Mutational analysis of a minibinder against a glutaredoxin domain-containing protein

The target was a glutaredoxin domain-containing protein from Magnoliopsida.

Target sequence: MAERVSRLSTEKAVVIFTTSQCPMCHTVSSLFSELGVCAAVHELDKDPRGREMERELARRLGRVPPVPAVFIGGKLVGSTDRVMSLHLAGNLVPMLKGAGAIWL

Starting binder sequence: NLREIKRRFREFQRFMSKMIPKLIKRAEELIKRGELSRLERLKRMFLSHMDFWEDWFVRQFERLGASKRKIRKVKRIFKRFRRLVA

Structure prediction before any mutation:
Amino acid sequence: MAERVSRLSTEKAVVIFTTSQCPMCHTVSSLFSELGVCAAVHELDKDPRGREMERELARRLGRVPPVPAVFIGGKLVGSTDRVMSLHLAGNLVPMLKGAGAIWL
Amino acid sequence: NLREIKRRFREFQRFMSKMIPKLIKRAEELIKRGELSRLERLKRMFLSHMDFWEDWFVRQFERLGASKRKIRKVKRIFKRFRRLVA
């Protein structure tokens, strides 16, 4: 299962693991969209292995629920609070540029 | 179920309690730099997300049969958060 999470997390410069009934997942997706990022979104509740992936992500994040789980440049950044904190500190856009996620 | 939605709402309240001070700090920096357009976009973004979050939670509580009193309490909590951001 760790290999599947690792493979999916490196698919694009920004990868977000979500569920379909998740307001915080919407918040994170909207933030990246406003910044001009084309993120890959994986909905765990629609994946046949989604429970196993959720457990793996929870282990890596140290929290339950683990969504949204955000990877930038193949590295686990965290969930909503971490991503928002980075943005409010002015550090998210430089990280996205460094990963090649935005053109400007 | 109702117990799960109550738990997620408590987690959301904790999240907002952490983010509002950070937003205020960022707003102060943007004011010092004279970057008022960025400040306005940041506040508008935050308020737009609050509109989405309130609508989502109210609908979930209504769907699961929460009392009108509970729903009014949820709306009051969001009103307080919006005042802090404004």
């Amino acid at each position: 299962m760790a290999e599947r999470v690792s493979r999916l997390s490196t698919e694009k410069a920004v990868v977000i693991f979500t569920t379909s009934q998740c307001p915080m997942c919407h918040t994170v997706s909207s933030l990246f969209s406003e910044l001009g990022v084309c993120a890959a979104v994986h909905e765990l509740d629609k994946d046949p292995r989604g429970r196993e992936m959720e457990r793996e992500l929870a282990r890596r994040l140290g929290r339950v629920p683990p969504v949204p789980a955000v990877f930038i440049g193949g590295k686990l950044v965290g969930s909503t609070d971490r991503v928002m904190s980075l943005h409010l500190a002015g550090n998210l856009v430089p990280m996205l540029k460094g990963a090649g996620a935005i053109w400007l | 179920n109702l117990r799960e939605i109550k738990r997620r709402f408590r987690e959301f309240q904790r999240f907002m309690s952490k983010m509002i001070p950070k937003l205020i700090k960022r707003a102060e920096e943007l004011i010092k730099r004279g970057e008022l357009s960025r400040l306005e976009r940041l506040k508008r973004m935050f308020l737009s997300h609050m509109d989405f979050w309130e609508d989502w939670f109210v609908r979930q509580f209504e769907r699961l049969g929460a009392s009108k009193r509970k729903i009014r309490k949820v709306k009051r909590i969001f009103k307080r958060f919006r005042r802090l951001v404004a």

All structures and binding effects described here were computed and would need experimental confirmation.

1. The first candidate combined M45F and H49I in binder helix 2. Met45 had only grazed target Leu31, Glu34 and Met84, while His49 had rested on target Thr27. The pair was annotated as a probably better binder and became the running best. Phe45 packed against target Ser30, Leu31 and Met84, Ile49 kept the Thr27 contact, and binder Arg41 gained a salt bridge to target Glu34. Fuller hydrophobic packing may have outweighed contacts lost by binder Phe12 and Trp53, although neither mutation was tested alone.

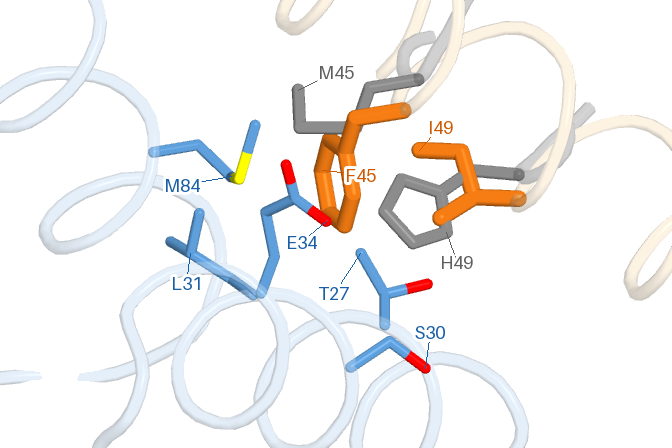
M45F and H49I beside target Thr27, Ser30, Leu31, Glu34 and Met84, with old side chains gray, new ones orange and target residues blue. These views use one predicted model apiece and draw its polar contacts as dashes; only those that persist from model to model count as bonds in the text.

2. F15L altered a helix 1 residue that had contacted target Met24, Thr80, Asp81 and Met84, and R41G removed the helix 2 side chain paired with target Glu34. With both in place, predicted binding was about the same as for the running best, which was retained. Leu15 reached only Met24 and Asp81, and Gly41 formed no salt bridge, suggesting that neither the ring nor the ion pair was essential.

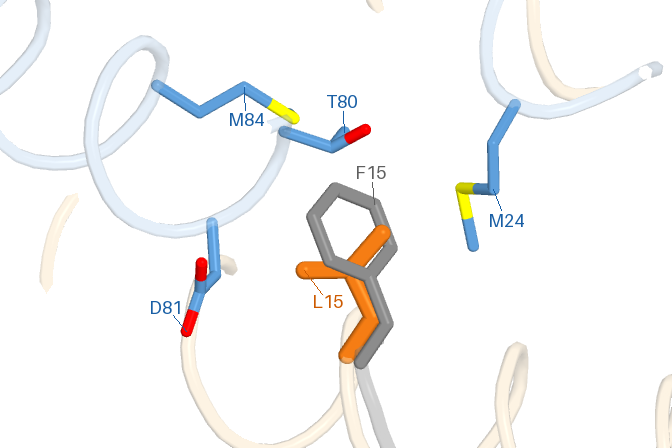
F15L with target Met24, Thr80, Asp81 and Met84.

3. R26D replaced a helix 1 arginine that had lain against target Leu88. Relative to the running best, predicted affinity was greatly lowered, and the mutation was discarded. No reliable binding arrangement emerged, so new contacts could not be assigned. A short, charged aspartate was plausibly a poor substitute for the long aliphatic stem of arginine beside a leucine.

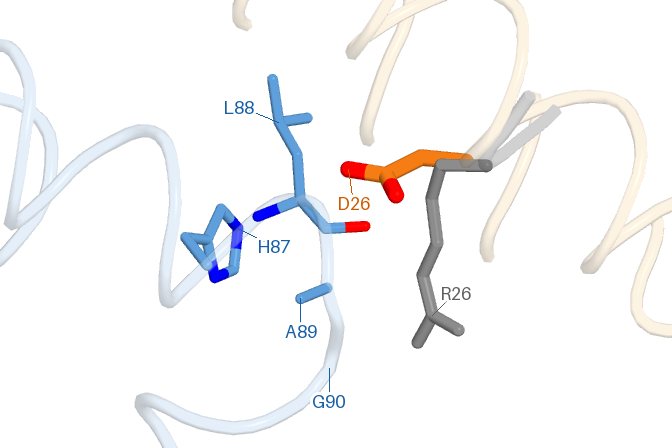
R26D superimposed on the earlier design's pose, near target His87, Leu88, Ala89 and Gly90.

4. M19W in helix 1 was paired with W56M in helix 2. Met19 had contacted target Met84 and Leu88, and Trp56 had covered target Pro23. These mutations on the binder left computed binding flat against the running best and were not kept. Trp19 hydrogen-bonded to target Asp81 and spread over Met84, Ser85 and Leu88, whereas Met56 made no lasting contact and binder Lys22 lost its packing. Gains and losses may have cancelled.

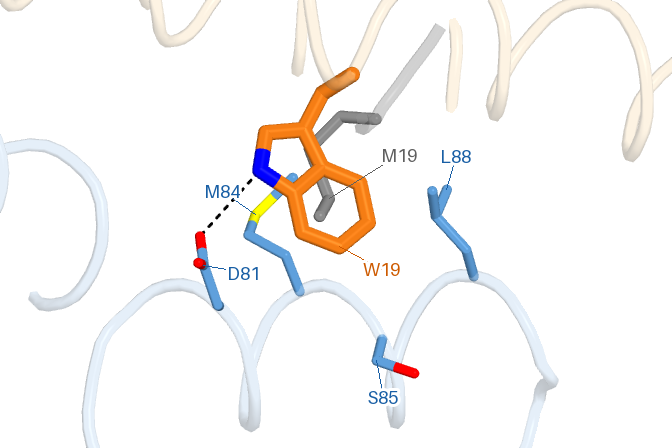
M19W with target Asp81, Met84, Ser85 and Leu88.

5. F45K and I49N changed helix 2, where Phe45 had contacted target Ser30, Leu31 and Met84, and Ile49 target Thr27. For predicted binding, the pair was strongly detrimental and was rejected. The complex could not be modelled with confidence. Placing charged and polar groups against a largely nonpolar patch was the likely cost, but the share of each mutation was unresolved.

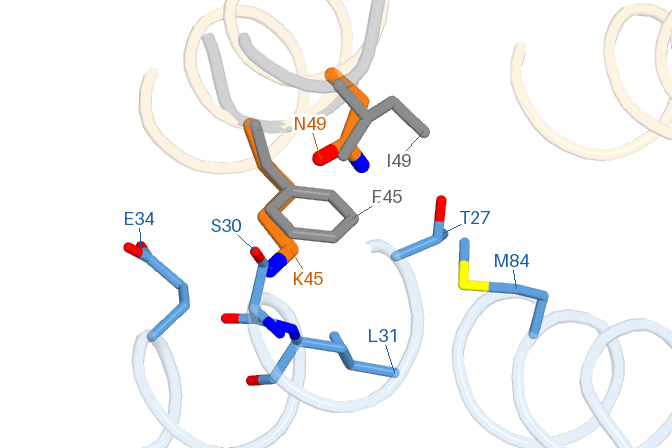
F45K and I49N overlaid on the earlier design's pose, with target Thr27, Ser30, Leu31, Glu34 and Met84.

6. R8D and L23N both lay in helix 1. Arg8 had hydrogen-bonded to the backbone of target Gln21, and Leu23 had only brushed target Leu88. This candidate was predicted to be a much better binder and became the running best. Asp8 made no persistent contact, while Asn23 settled against Leu88. These small changes did not explain so large a gain, and neither mutation could be credited separately.

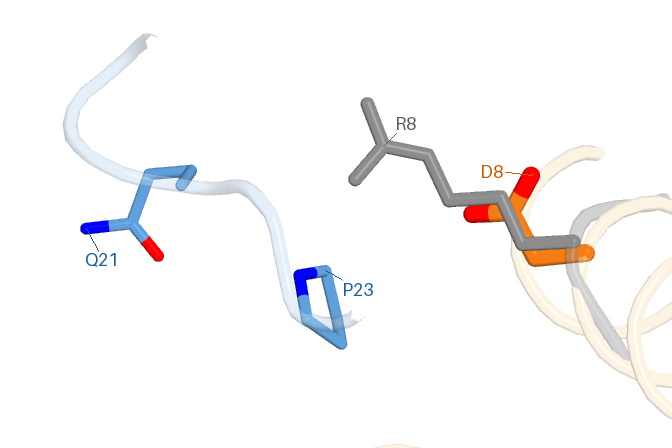
R8D with target Gln21 and Pro23.

7. F52Q replaced a helix 2 ring that had rested on target Pro23 and His26. With F52Q in place, modelled binding was weaker than for the running best, so Phe52 stayed. Gln52 hydrogen-bonded to His26 but no longer packed against either residue. The polar bond apparently did not repay the loss of ring-to-ring contact.

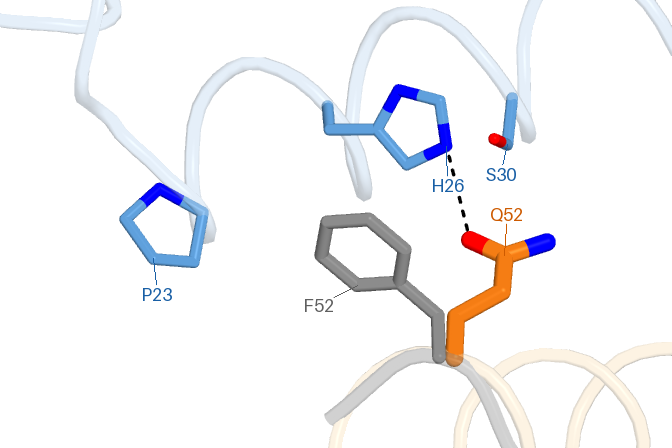
F52Q with target Pro23, His26 and Ser30.

8. K18L in helix 1 was combined with R41G in helix 2. Lys18 had formed a salt bridge with target Asp81, and Arg41 by now only skimmed target Glu34. Expected affinity was neither raised nor lowered, and the running best stood. Leu18 had no stable partner and Gly41 remained marginal. Binder Arg44 paired with Glu34, perhaps compensating for the lost bridge, while binder Arg38 approached the like-charged target Lys97.

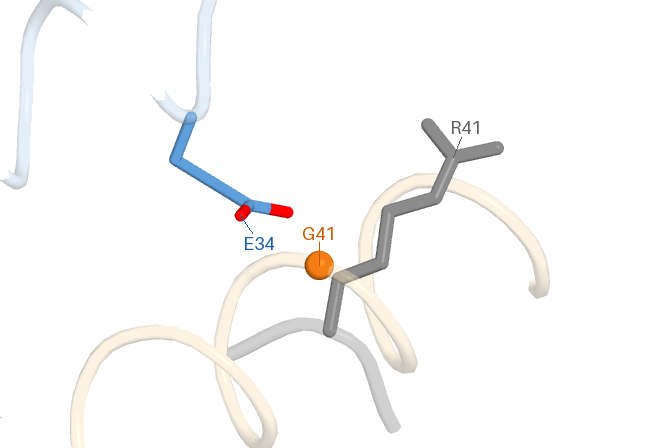
R41G with target Glu34.

9. W53H altered a helix 2 residue that had contacted target Pro23 and Met24 and hydrogen-bonded to Thr27. This mutation moved computed binding up, and the candidate became the running best. His53 preserved the Pro23 contact and the hydrogen bond, while binder Phe12 returned to target Met24. The smaller ring may have satisfied the threonine hydroxyl while leaving room for neighbouring side chains.

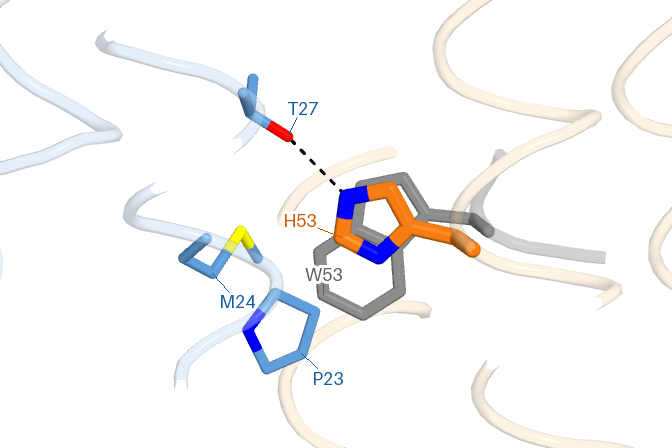
W53H with target Pro23, Met24 and Thr27.

10. R38F and S48K changed two helix 2 residues that had lacked consistent target contacts. For predicted binding, the pair was neutral and was not adopted. Phe38 remained unengaged, Lys48 formed a salt bridge with target Glu34, and binder Asn23 packed more closely on target Leu88. The added ion pair probably offered little net benefit over contact with water.

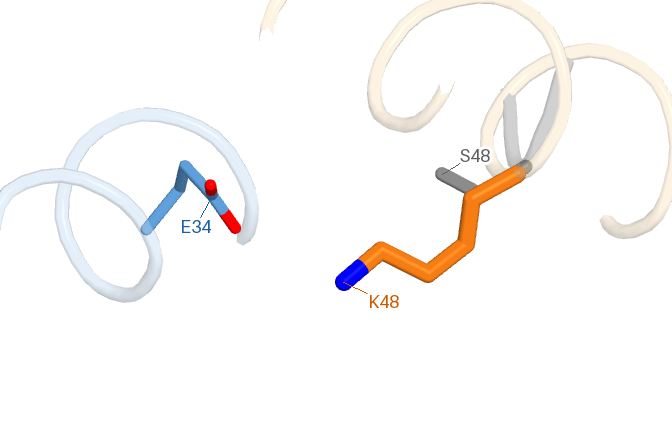
S48K with target Glu34.

11. E28R in helix 1 and D55N in helix 2 replaced acidic residues with no regular partner on the target. The candidate was classed as a probably neutral change and was set aside. Neither new side chain engaged the target, suggesting that extra positive charge at these sites mattered little.

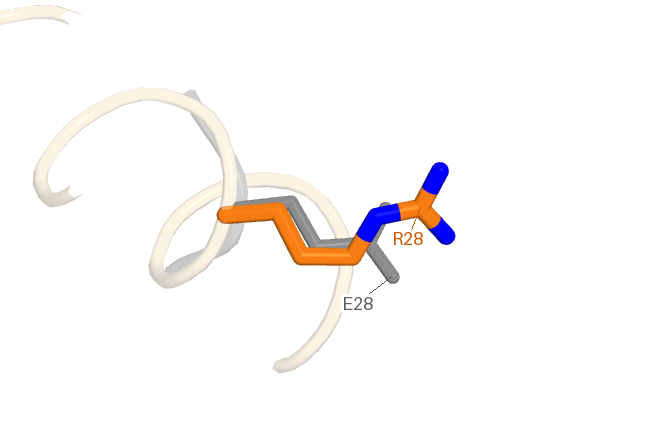
E28R, with no target residue near enough to be drawn.

12. F52W enlarged the helix 2 ring that had contacted target Pro23 and His26. With tryptophan in place, predicted binding roughly matched that of the running best, which was kept. Trp52 held both contacts, and binder Phe15, Phe45 and His53 gained some packing. Together with F52Q, this suggested that an aromatic face mattered here and that phenylalanine supplied enough of one.

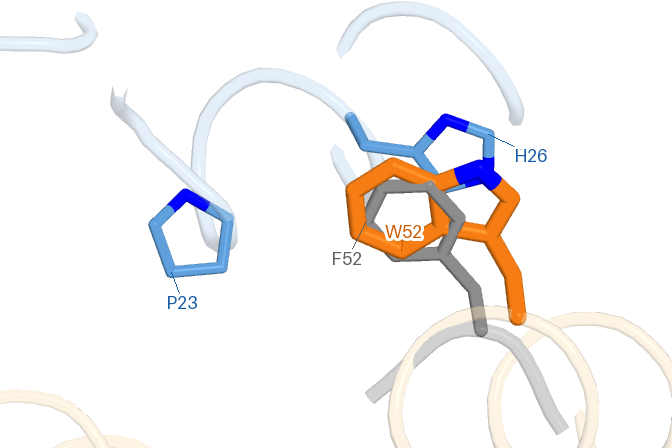
F52W with target Pro23 and His26.

13. R38F was next combined with W56F in helix 2. Arg38 had made no sustained contact, whereas Trp56 had lain against target Gln21 and Pro23. Relative to the running best, computed affinity was essentially unchanged, and neither mutation was carried forward. Phe38 found no partner and Phe56 kept only Pro23, so a smaller ring over the proline appeared sufficient.

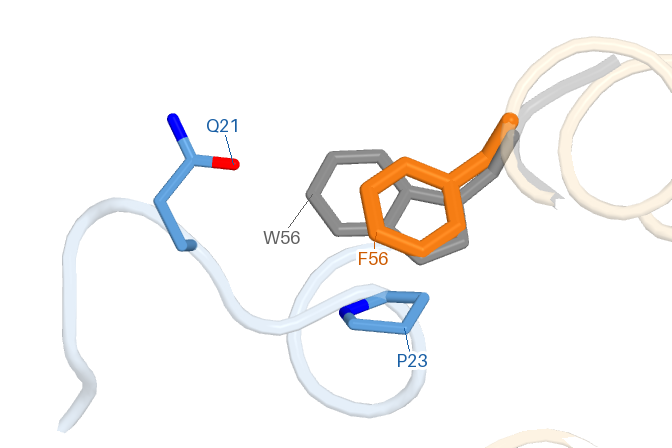
W56F with target Gln21 and Pro23.

14. N23G removed a helix 1 side chain that only lightly touched target Leu88 in the running best. The mutation sent predicted binding down and was dropped. Gly23 was similarly peripheral, but binder Leu42 lost its packing against Leu88. The flexibility of glycine may have destabilized the helix and loosened the residues surrounding that target leucine.

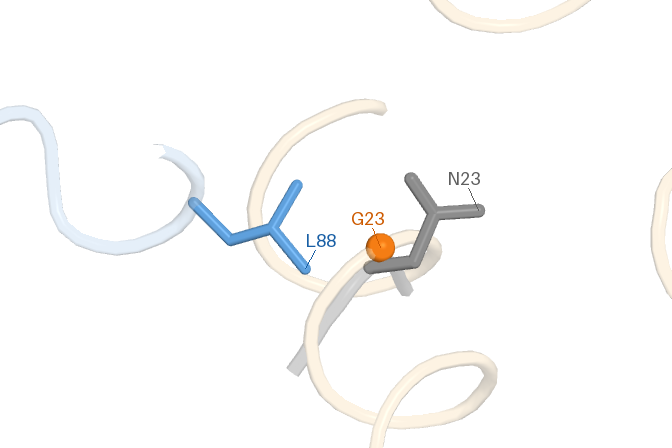
N23G with target Leu88.

15. K18L in helix 1 was paired with R38F in helix 2. Lys18 had bridged to target Asp81, and Arg38 had been unengaged. For modelled binding, the combination was neutral, leaving the running best in place. Phe38 stayed free, while Leu18 and binder Met19 packed against Asp81 in place of binder Phe15. Binder Arg14 took over the salt bridge, which may have offset the loss of lysine.

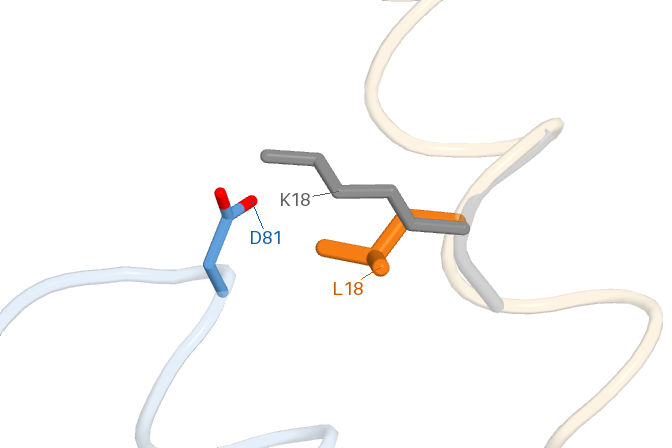
K18L with target Asp81.

16. K6F in helix 1 and S48K in helix 2 replaced residues without lasting target contacts. The prediction was a probably neutral change, and the pair was not retained. Phe6 did not engage the target, Lys48 only grazed target Glu34, and binder Arg41 lost its salt bridge to that residue. Ion pairing at Glu34 again seemed to contribute little.

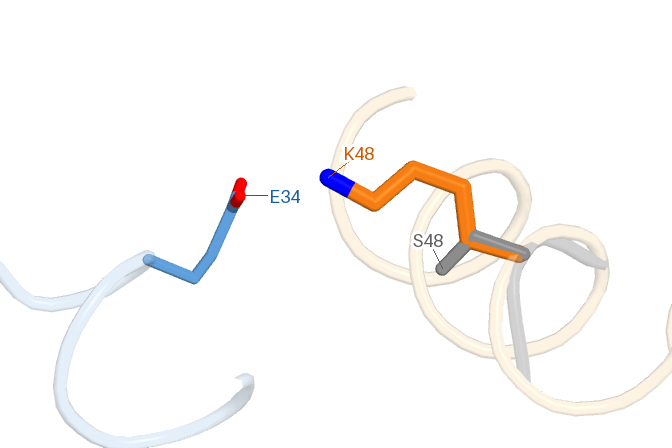
S48K beside target Glu34.

The best design overall was candidate 9, which carried R8D, L23N, M45F, H49I and W53H. It was predicted to bind far better than the starting design, and its interface was modelled with confidence.

Final binder sequence: NLREIKRDFREFQRFMSKMIPKNIKRAEELIKRGELSRLERLKRFFLSIMDFHEDWFVRQFERLGASKRKIRKVKRIFKRFRRLVA

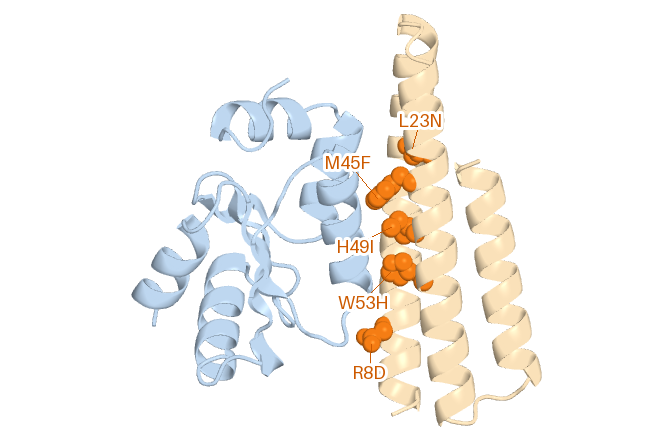
The final complex, with the target pale blue, the binder pale orange and side chains that differ from the start as orange spheres.

Overall, the predictions favored a largely nonpolar binding face built from two helices. On helix 2, they favored hydrophobic Phe45 and Ile49, as a pair, over target Thr27, Ser30, Leu31 and Met84. They also favored an aromatic ring at binder position 52 against target Pro23 and His26, and a compact histidine at 53 that hydrogen-bonded to target Thr27. Binder Phe12 and Phe15 covered target Met24, while binder Met19, Lys22, Arg26, Leu42 and Phe46 surrounded target Leu88 with hydrophobic groups and long aliphatic stems. Binder Asp8 and Asn23 were favored together, for reasons the contacts left unclear.

Binder positions 15, 18, 19, 41 and 56 tolerated the replacements tried in combination, and candidates that added or removed salt bridges to target Glu34 or Asp81 often showed no change in predicted binding. The predictions disfavored aspartate at binder position 26, lysine at 45 combined with asparagine at 49, glutamine at 52 and glycine at 23.